User: How does a nanobody grip a site where aromatic side chains sit among charged groups and exposed loop backbone? The target is a bacterial thioredoxin family protein.

Target: MKQRKRILGGLAGAALIVSSTTAIAQANREESIYPEPEVAPKEIKAALAKAGREHKRVILDFGGDWCGDCRVLDRFFHQEPNASLVKAHFVLVHVNIGQFDRNQEIAKQYGVPLAKGVPALAVLDAKGHPVFSQKQGEFESMRKMDPASVTQFLKRWKR

Starting nanobody: DVQLVESGGGLVQPGGSLRLSCAASGFTFSTWLMGWFRQAPGKEREFIGAIFVSSGKTYYEVSEKGRFTISRDNSKNTLYLQMNSLRPEDTAVYYCAAASPENTANGWAYWGQGTLVTVSS

Predicted structure:
Amino acid sequence: MKQRKRILGGLAGAALIVSSTTAIAQANREESIYPEPEVAPKEIKAALAKAGREHKRVILDFGGDWCGDCRVLDRFFHQEPNASLVKAHFVLVHVNIGQFDRNQEIAKQYGVPLAKGVPALAVLDAKGHPVFSQKQGEFESMRKMDPASVTQFLKRWKR
Amino acid sequence: DVQLVESGGGLVQPGGSLRLSCAASGFTFSTWLMGWFRQAPGKEREFIGAIFVSSGKTYYEVSEKGRFTISRDNSKNTLYLQMNSLRPEDTAVYYCAAASPENTANGWAYWGQGTLVTVSS
Repeated sequence: MKQRKRILGGLAGAALIVSSTTAIAQANREESIYPEPEVAPKEIKAALAKAGREHKRVILDFGGDWCGDCRVLDRFFHQEPNASLVKAHFVLVHVNIGQFDRNQEIAKQYGVPLAKGVPALAVLDAKGHPVFSQKQGEFESMRKMDPASVTQFLKRWKR
Repeated sequence: DVQLVESGGGLVQPGGSLRLSCAASGFTFSTWLMGWFRQAPGKEREFIGAIFVSSGKTYYEVSEKGRFTISRDNSKNTLYLQMNSLRPEDTAVYYCAAASPENTANGWAYWGQGTLVTVSS
């Protein structure tokens, strides 16, 4: 084997495999999108204040790290041109819903029926009034949508 | 009284398949959120996924998607977990759980007794 000949044996390769496993586990941990559920009220309050100072709107993104479509939507928020639109026009808040058992009252407050699926979005003005609340699961199948659908949403609901 | 009873657990070889059932009674099954969890010895309970029984919409923990499928049969008030390509690390007690749409503050308030799945040569 060419690689064994250069590396002086397969046992060294086993050590490299262990190191690769550790790196994969660490990378997965770093992909957390949704903070602990209990911080949501404080983060929403701070986001409304920031939106007021900066003449922006607030996006509430209800979901969880276990949610594949939630991860896809967040990736699209961080790709251009969406990343620039979000930075320019919004304050993005991730609201962790646990396993559909946390922050349900916040979703209800902002008119977001989590029973219609996640990720679920609301857009608030700087005073906390919803200008958009997802009613029909528009983003529940994000793995079937492209970034342009998110771009159209951001352009529609920016201030 | 709300009751959830899991069945279908047992010993299975690696690479095998198993279908778990959860018989539900004492509530309007078709309007609730149902879920599957598991707990391996010495570990915390893990979320597998959930289904909104009315629509059939499912949600899975990212690491489990592709091998596990949640379904239900409303005529039998039964929740299912289909498990394929089983591995020794899937060995655990599997639980079904229910969350009322009316009492969201209570979260997953109702749990079955669990059924043991052992994946071993």

Model: It has to cover greasy surfaces while giving buried polar groups a partner. Every structure and binding outcome here is a computational prediction, not an experimental measurement. Numbering is sequential along each chain, not by an antibody scheme, and each design is compared with the parent, the best so far.

User: Binder Tyr59 lies against target Trp66, Phe100, Gly117 and Val118, hydrogen-bonding to the Val118 backbone. Binder Thr104 touches target Gln104. What do Tyr59Phe and Thr104Arg do?

Model: The design ranks worse, with no reliable pose. Losing the hydroxyl's hydrogen bond may matter, but the arginine could also be responsible.

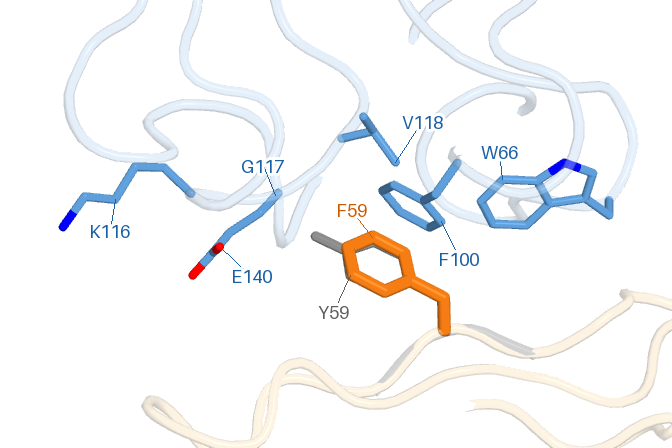
Tyr59Phe on the parent's pose, old side chain gray and new orange, with target Trp66, Phe100 and Val118 in blue. Only one of the repeated predictions is pictured each time, with dashes for its possible hydrogen bonds; the discussion ignores those that don't recur across predictions.

User: What about Tyr59Glu with Gly107Asn, where the glycine grazes target Asp101?

Model: The calculation disfavors the pair and cannot place it confidently. Glutamate plausibly suits the ring's largely nonpolar surroundings poorly, though its effect is not isolated.

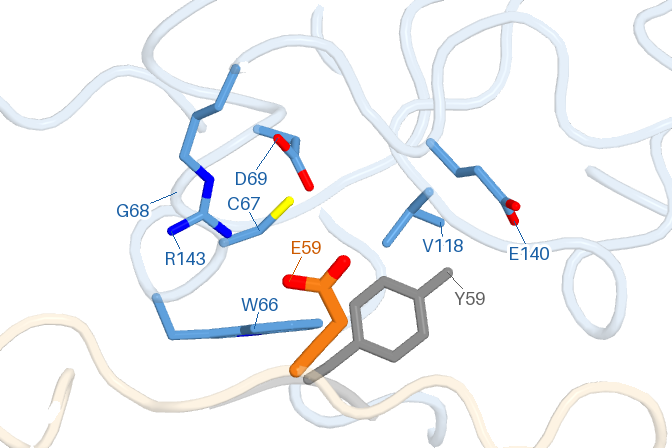
Tyr59Glu on the parent's pose, with target Trp66, Asp69 and Val118.

User: Binder Lys57 contacts target Glu140 and bonds to its backbone. Binder Trp108 bonds to the target's Gln99 backbone and rests on Asp101. How do Lys57Asn and Trp108Arg fare?

Model: This design is predicted to bind worse. Its geometry is uncertain, but both backbone hydrogen bonds could be at risk.

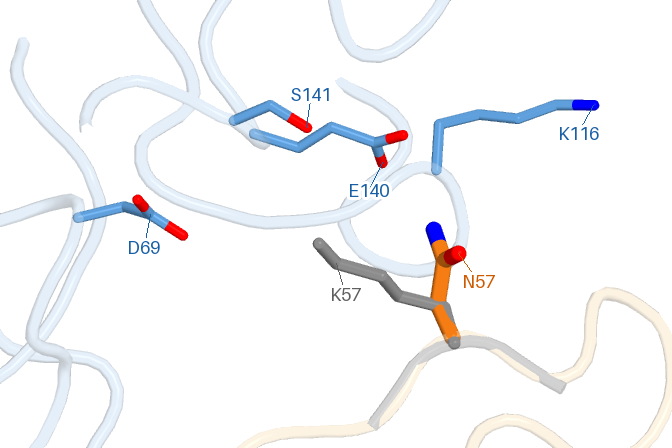
Lys57Asn on the parent's pose, with target Asp69 and Glu140.

User: And Thr104Tyr, beside target Gln104, with Trp108Phe?

Model: It ranks worse, and its contacts are unresolved. Phenylalanine lacks the indole NH that donates to target Gln99, which is one possible cost; the bulkier tyrosine is another.

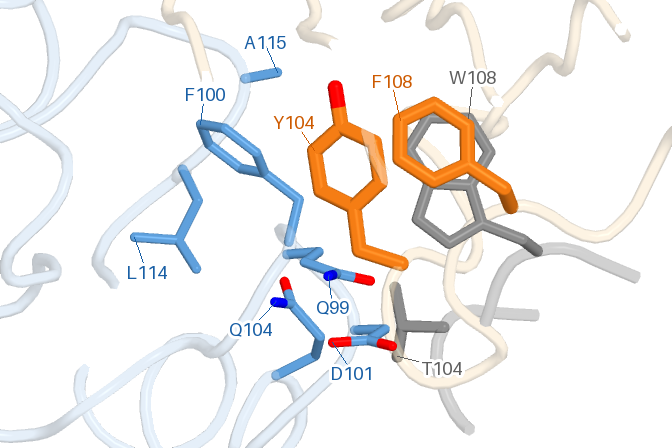
Thr104Tyr and Trp108Phe, with target Gln99, Asp101 and Gln104.

User: Binder Phe52 sits against target Phe100, Leu114 and Ala115. What happens with Phe52Arg plus Thr104Tyr?

Model: The combination is predicted to be deleterious, without a dependable structure. A charge may be unwelcome on that nonpolar patch, although the tyrosine could share the blame.

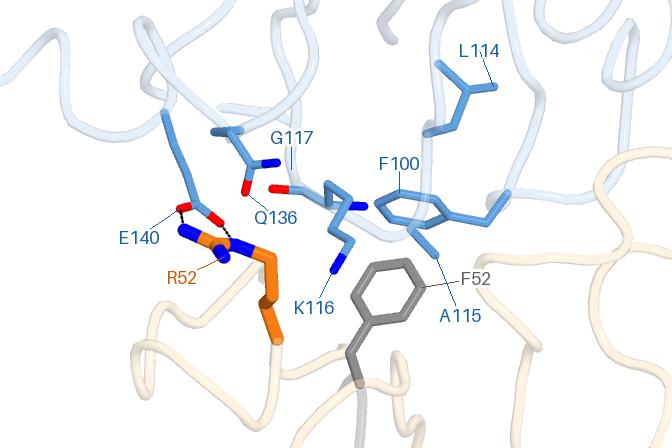
Phe52Arg, with target Phe100, Leu114 and Ala115.

User: Binder Leu33, like Tyr59, touches target Phe100. What of Leu33Gly with Tyr59Asn?

Model: It ranks worse, so the starting design remains the parent. No clear pose emerges, but shrinking both side chains probably leaves target Phe100 less covered.

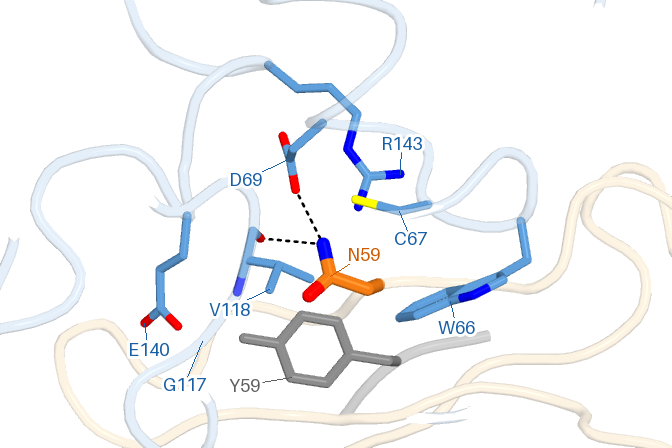
Tyr59Asn, with target Trp66, Gly117 and Val118.

User: Suppose Phe52Val alone replaces the ring beside target Phe100, Leu114 and Ala115?

Model: That ranks far better and becomes the parent. The nanobody shifts, and Val52 meets target Lys116. Binder Leu33 now reaches target Ala115, binder Ala50 meets target Phe100, and binder Ser55 hydrogen-bonds to target Glu140. The ring may have been propping the surfaces apart, so that a smaller side chain lets its neighbours settle in.

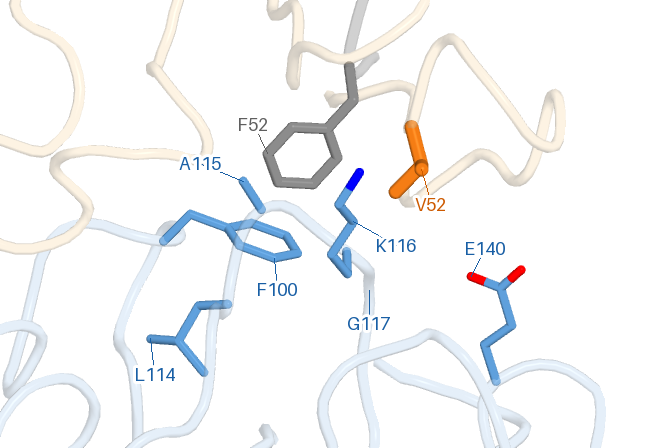
Phe52Val, with target Phe100, Ala115 and Lys116.

User: With Leu33 now on target Phe100 and Ala115, and Val52 on target Lys116, what do Leu33Gly and Val52Thr do?

Model: They are strongly disfavored by the calculation, which finds no trustworthy pose. Glycine removes a nonpolar side chain and threonine swaps a methyl for a hydroxyl; either could weaken the packing.

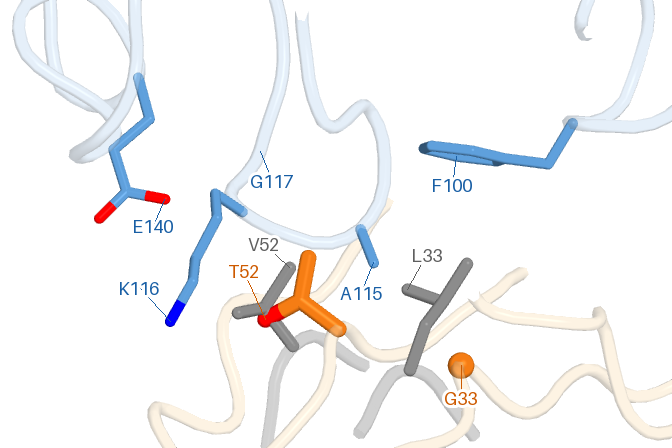
Val52Thr and Leu33Gly, with target Phe100, Ala115 and Lys116.

User: And Leu33Phe by itself, facing the same target Phe100 and Ala115?

Model: It is predicted to bind far worse. The placement is uncertain, but a rigid ring probably fits badly in a space that accommodates leucine.

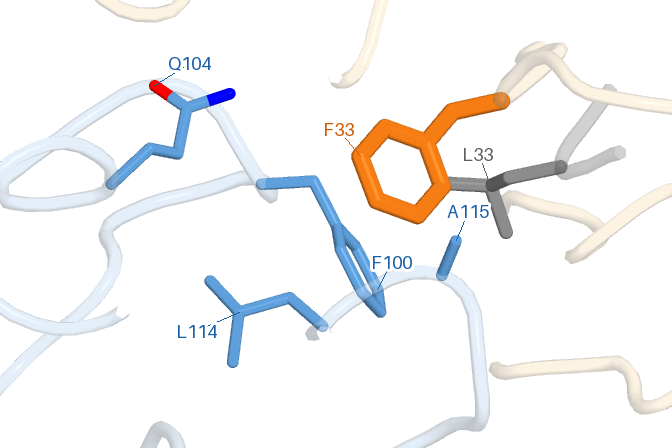
Leu33Phe, with target Phe100 and Ala115.

User: Binder Ala50 touches target Phe100, while binder Gly107 skims target Phe100 and Gln104. How about Ala50Tyr with Gly107Thr?

Model: The design ranks far worse and has no well-defined pose. Both mutations add bulk near target Phe100, so crowding from either is plausible.

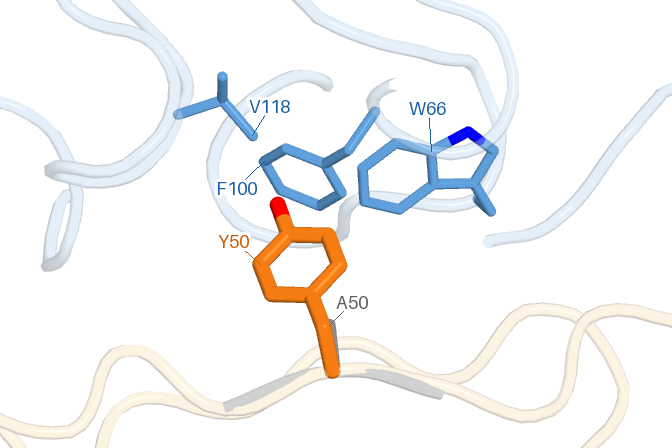
Ala50Tyr on the parent's pose, with target Trp66, Phe100 and Val118.

User: Binder Ser55 hydrogen-bonds to target Glu140. What follows from Ser55Lys together with Gly107Ala?

Model: The pair is predicted to be beneficial, and both carry forward. Lys55 forms a salt bridge with target Glu140 and a hydrogen bond to the target's Gln136 backbone. Ala107 nestles against target Asp101 and Gln104. Charge pairing and the added methyl may each help, but their shares cannot be separated.

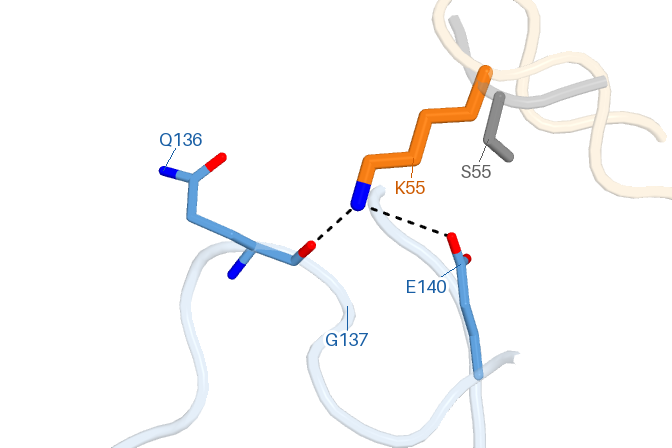
Ser55Lys, with target Gln136 and Glu140.

User: What if Lys55Arg changes that partner of target Glu140 and Gln136, while Ala99Ile replaces a residue with no consistent target contact?

Model: This ranks better and is the new parent. Arg55 keeps the salt bridge, lies along target Glu140, and hydrogen-bonds to target Gln136 and the Lys116 backbone. Ile99 reaches target Phe100. Further along the binder's CDR3 loop, Glu102 pairs with target Lys108, Asn103 bonds to target Gln104, and Thr104 meets target Glu105, although Ala107 loosens from target Gln104. Arginine's broad hydrogen-bonding group and isoleucine's extra nonpolar surface could both contribute.

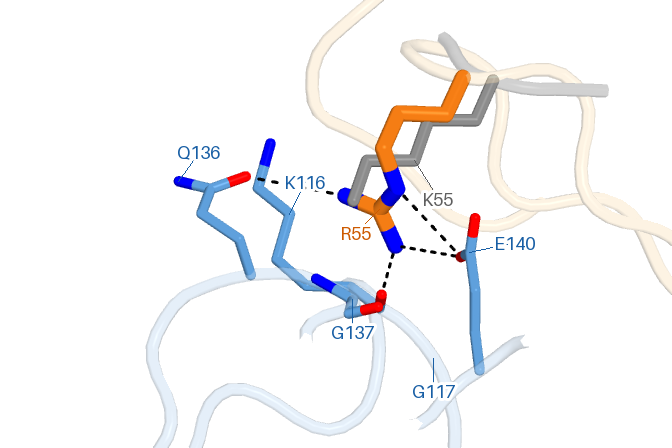
Lys55Arg, with target Lys116, Gln136 and Glu140.

User: Binder Ser30 has no steady partner, and binder Ala107 now only brushes target Asp101 and Gln104. What do Ser30Glu and Ala107Tyr give?

Model: A design predicted to bind far worse. Glu30 finds no lasting contact, and Tyr107 hardly reaches target Gln104. Binder Asn106 gains packing on that glutamine, but binder Val52 leaves target Lys116, Arg55 loses its bond to target Gln136, and Glu102 loses target Lys108. The tyrosine may be displacing the interface, though it is not tested alone.

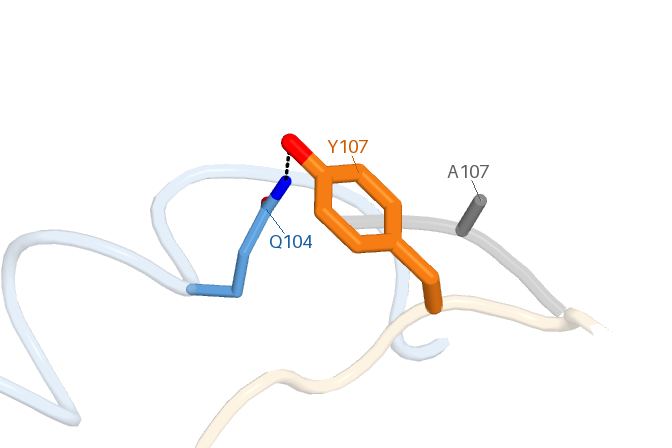
Ala107Tyr, with the parent laid onto the new pose beside target Gln104.

User: Binder Asn106 touches target Arg102 and hydrogen-bonds with target Asn103, Gln104 and Glu105. What about Asn106Gly with Ala107Tyr?

Model: The calculation strongly disfavors it. Tyr107 does lie against target Asp101 and Gln104, but Gly106 holds no steady contact. The bonds from binder Arg55 to target Gln136, binder Glu102 to target Lys108, and binder Asn103 to target Gln104 also disappear. New packing apparently cannot repay the lost polar network.

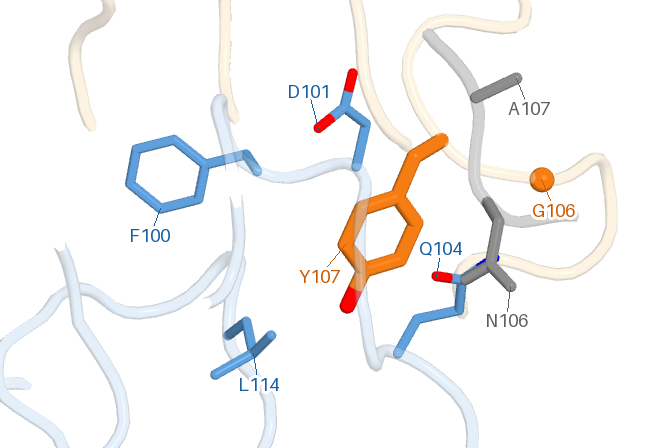
Asn106Gly and Ala107Tyr, with the parent laid onto the new pose beside target Asp101 and Gln104.

User: And Val52Gly, removing the side chain that touches target Lys116?

Model: It ranks far worse. Gly52 just grazes target Ala115, and binder Val53 takes over the Lys116 contact. Binder Arg55 loses its hydrogen bonds to target Lys116 and Gln136, and binder Tyr59 leaves target Gly117. With phenylalanine and glycine both well below valine, this position seems to need intermediate bulk.

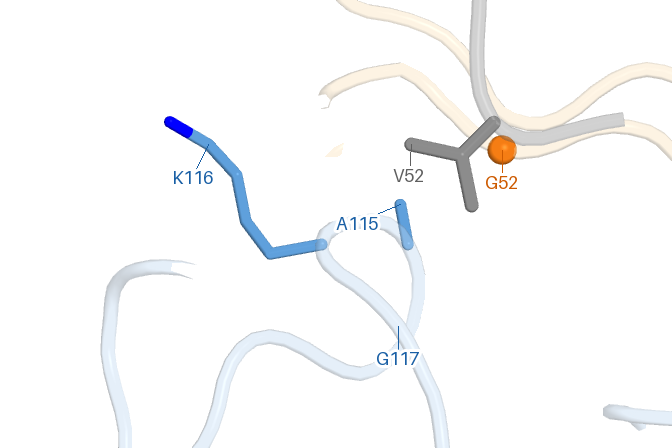
Val52Gly, with target Ala115, Lys116 and Gly117.

User: Which design ranks best overall?

Model: The one carrying Phe52Val, Ser55Arg, Ala99Ile and Gly107Ala. It ranks far better than the start, and its interface is confidently predicted.

Its sequence: DVQLVESGGGLVQPGGSLRLSCAASGFTFSTWLMGWFRQAPGKEREFIGAIVVSRGKTYYEVSEKGRFTISRDNSKNTLYLQMNSLRPEDTAVYYCAAISPENTANAWAYWGQGTLVTVSS

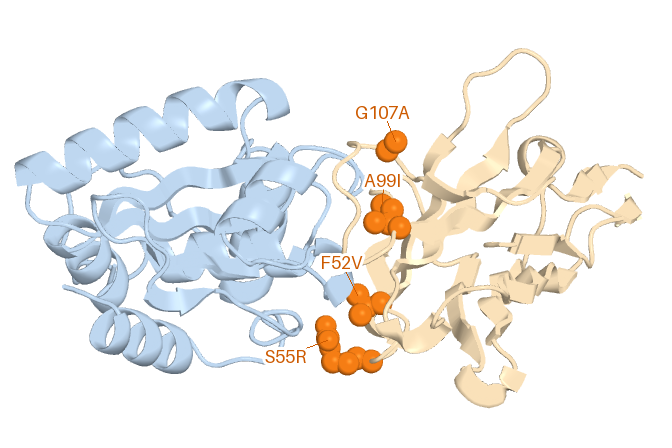
The whole complex, target pale blue and binder pale orange, with side chains that differ from the start as orange spheres.

User: So what does this target want from a binder?

Model: The predictions favor modest aliphatic side chains around target Phe100, Ala115 and Lys116, supplied by binder Leu33, Ala50, Val52 and Ile99. The evidence is clearest at positions 33 and 52, where mutations stand alone. They also favor keeping binder Tyr59 and Trp108, aromatics that donate hydrogen bonds to the target's backbone.

Around that core, the preferred design sets positive Arg55 and Lys57 against target Glu140, negative Glu102 against target Lys108, and the amides of binder Asn103 and Asn106 beside target Gln104, with a small residue at binder position 107.

The calculation disfavors phenylalanine at binder positions 33 and 52, and glycine at 52. Paired mutations also argue, less directly, against bulk at 50 or 107 and against removing the hydrogen-bonding groups at 59, 106 and 108.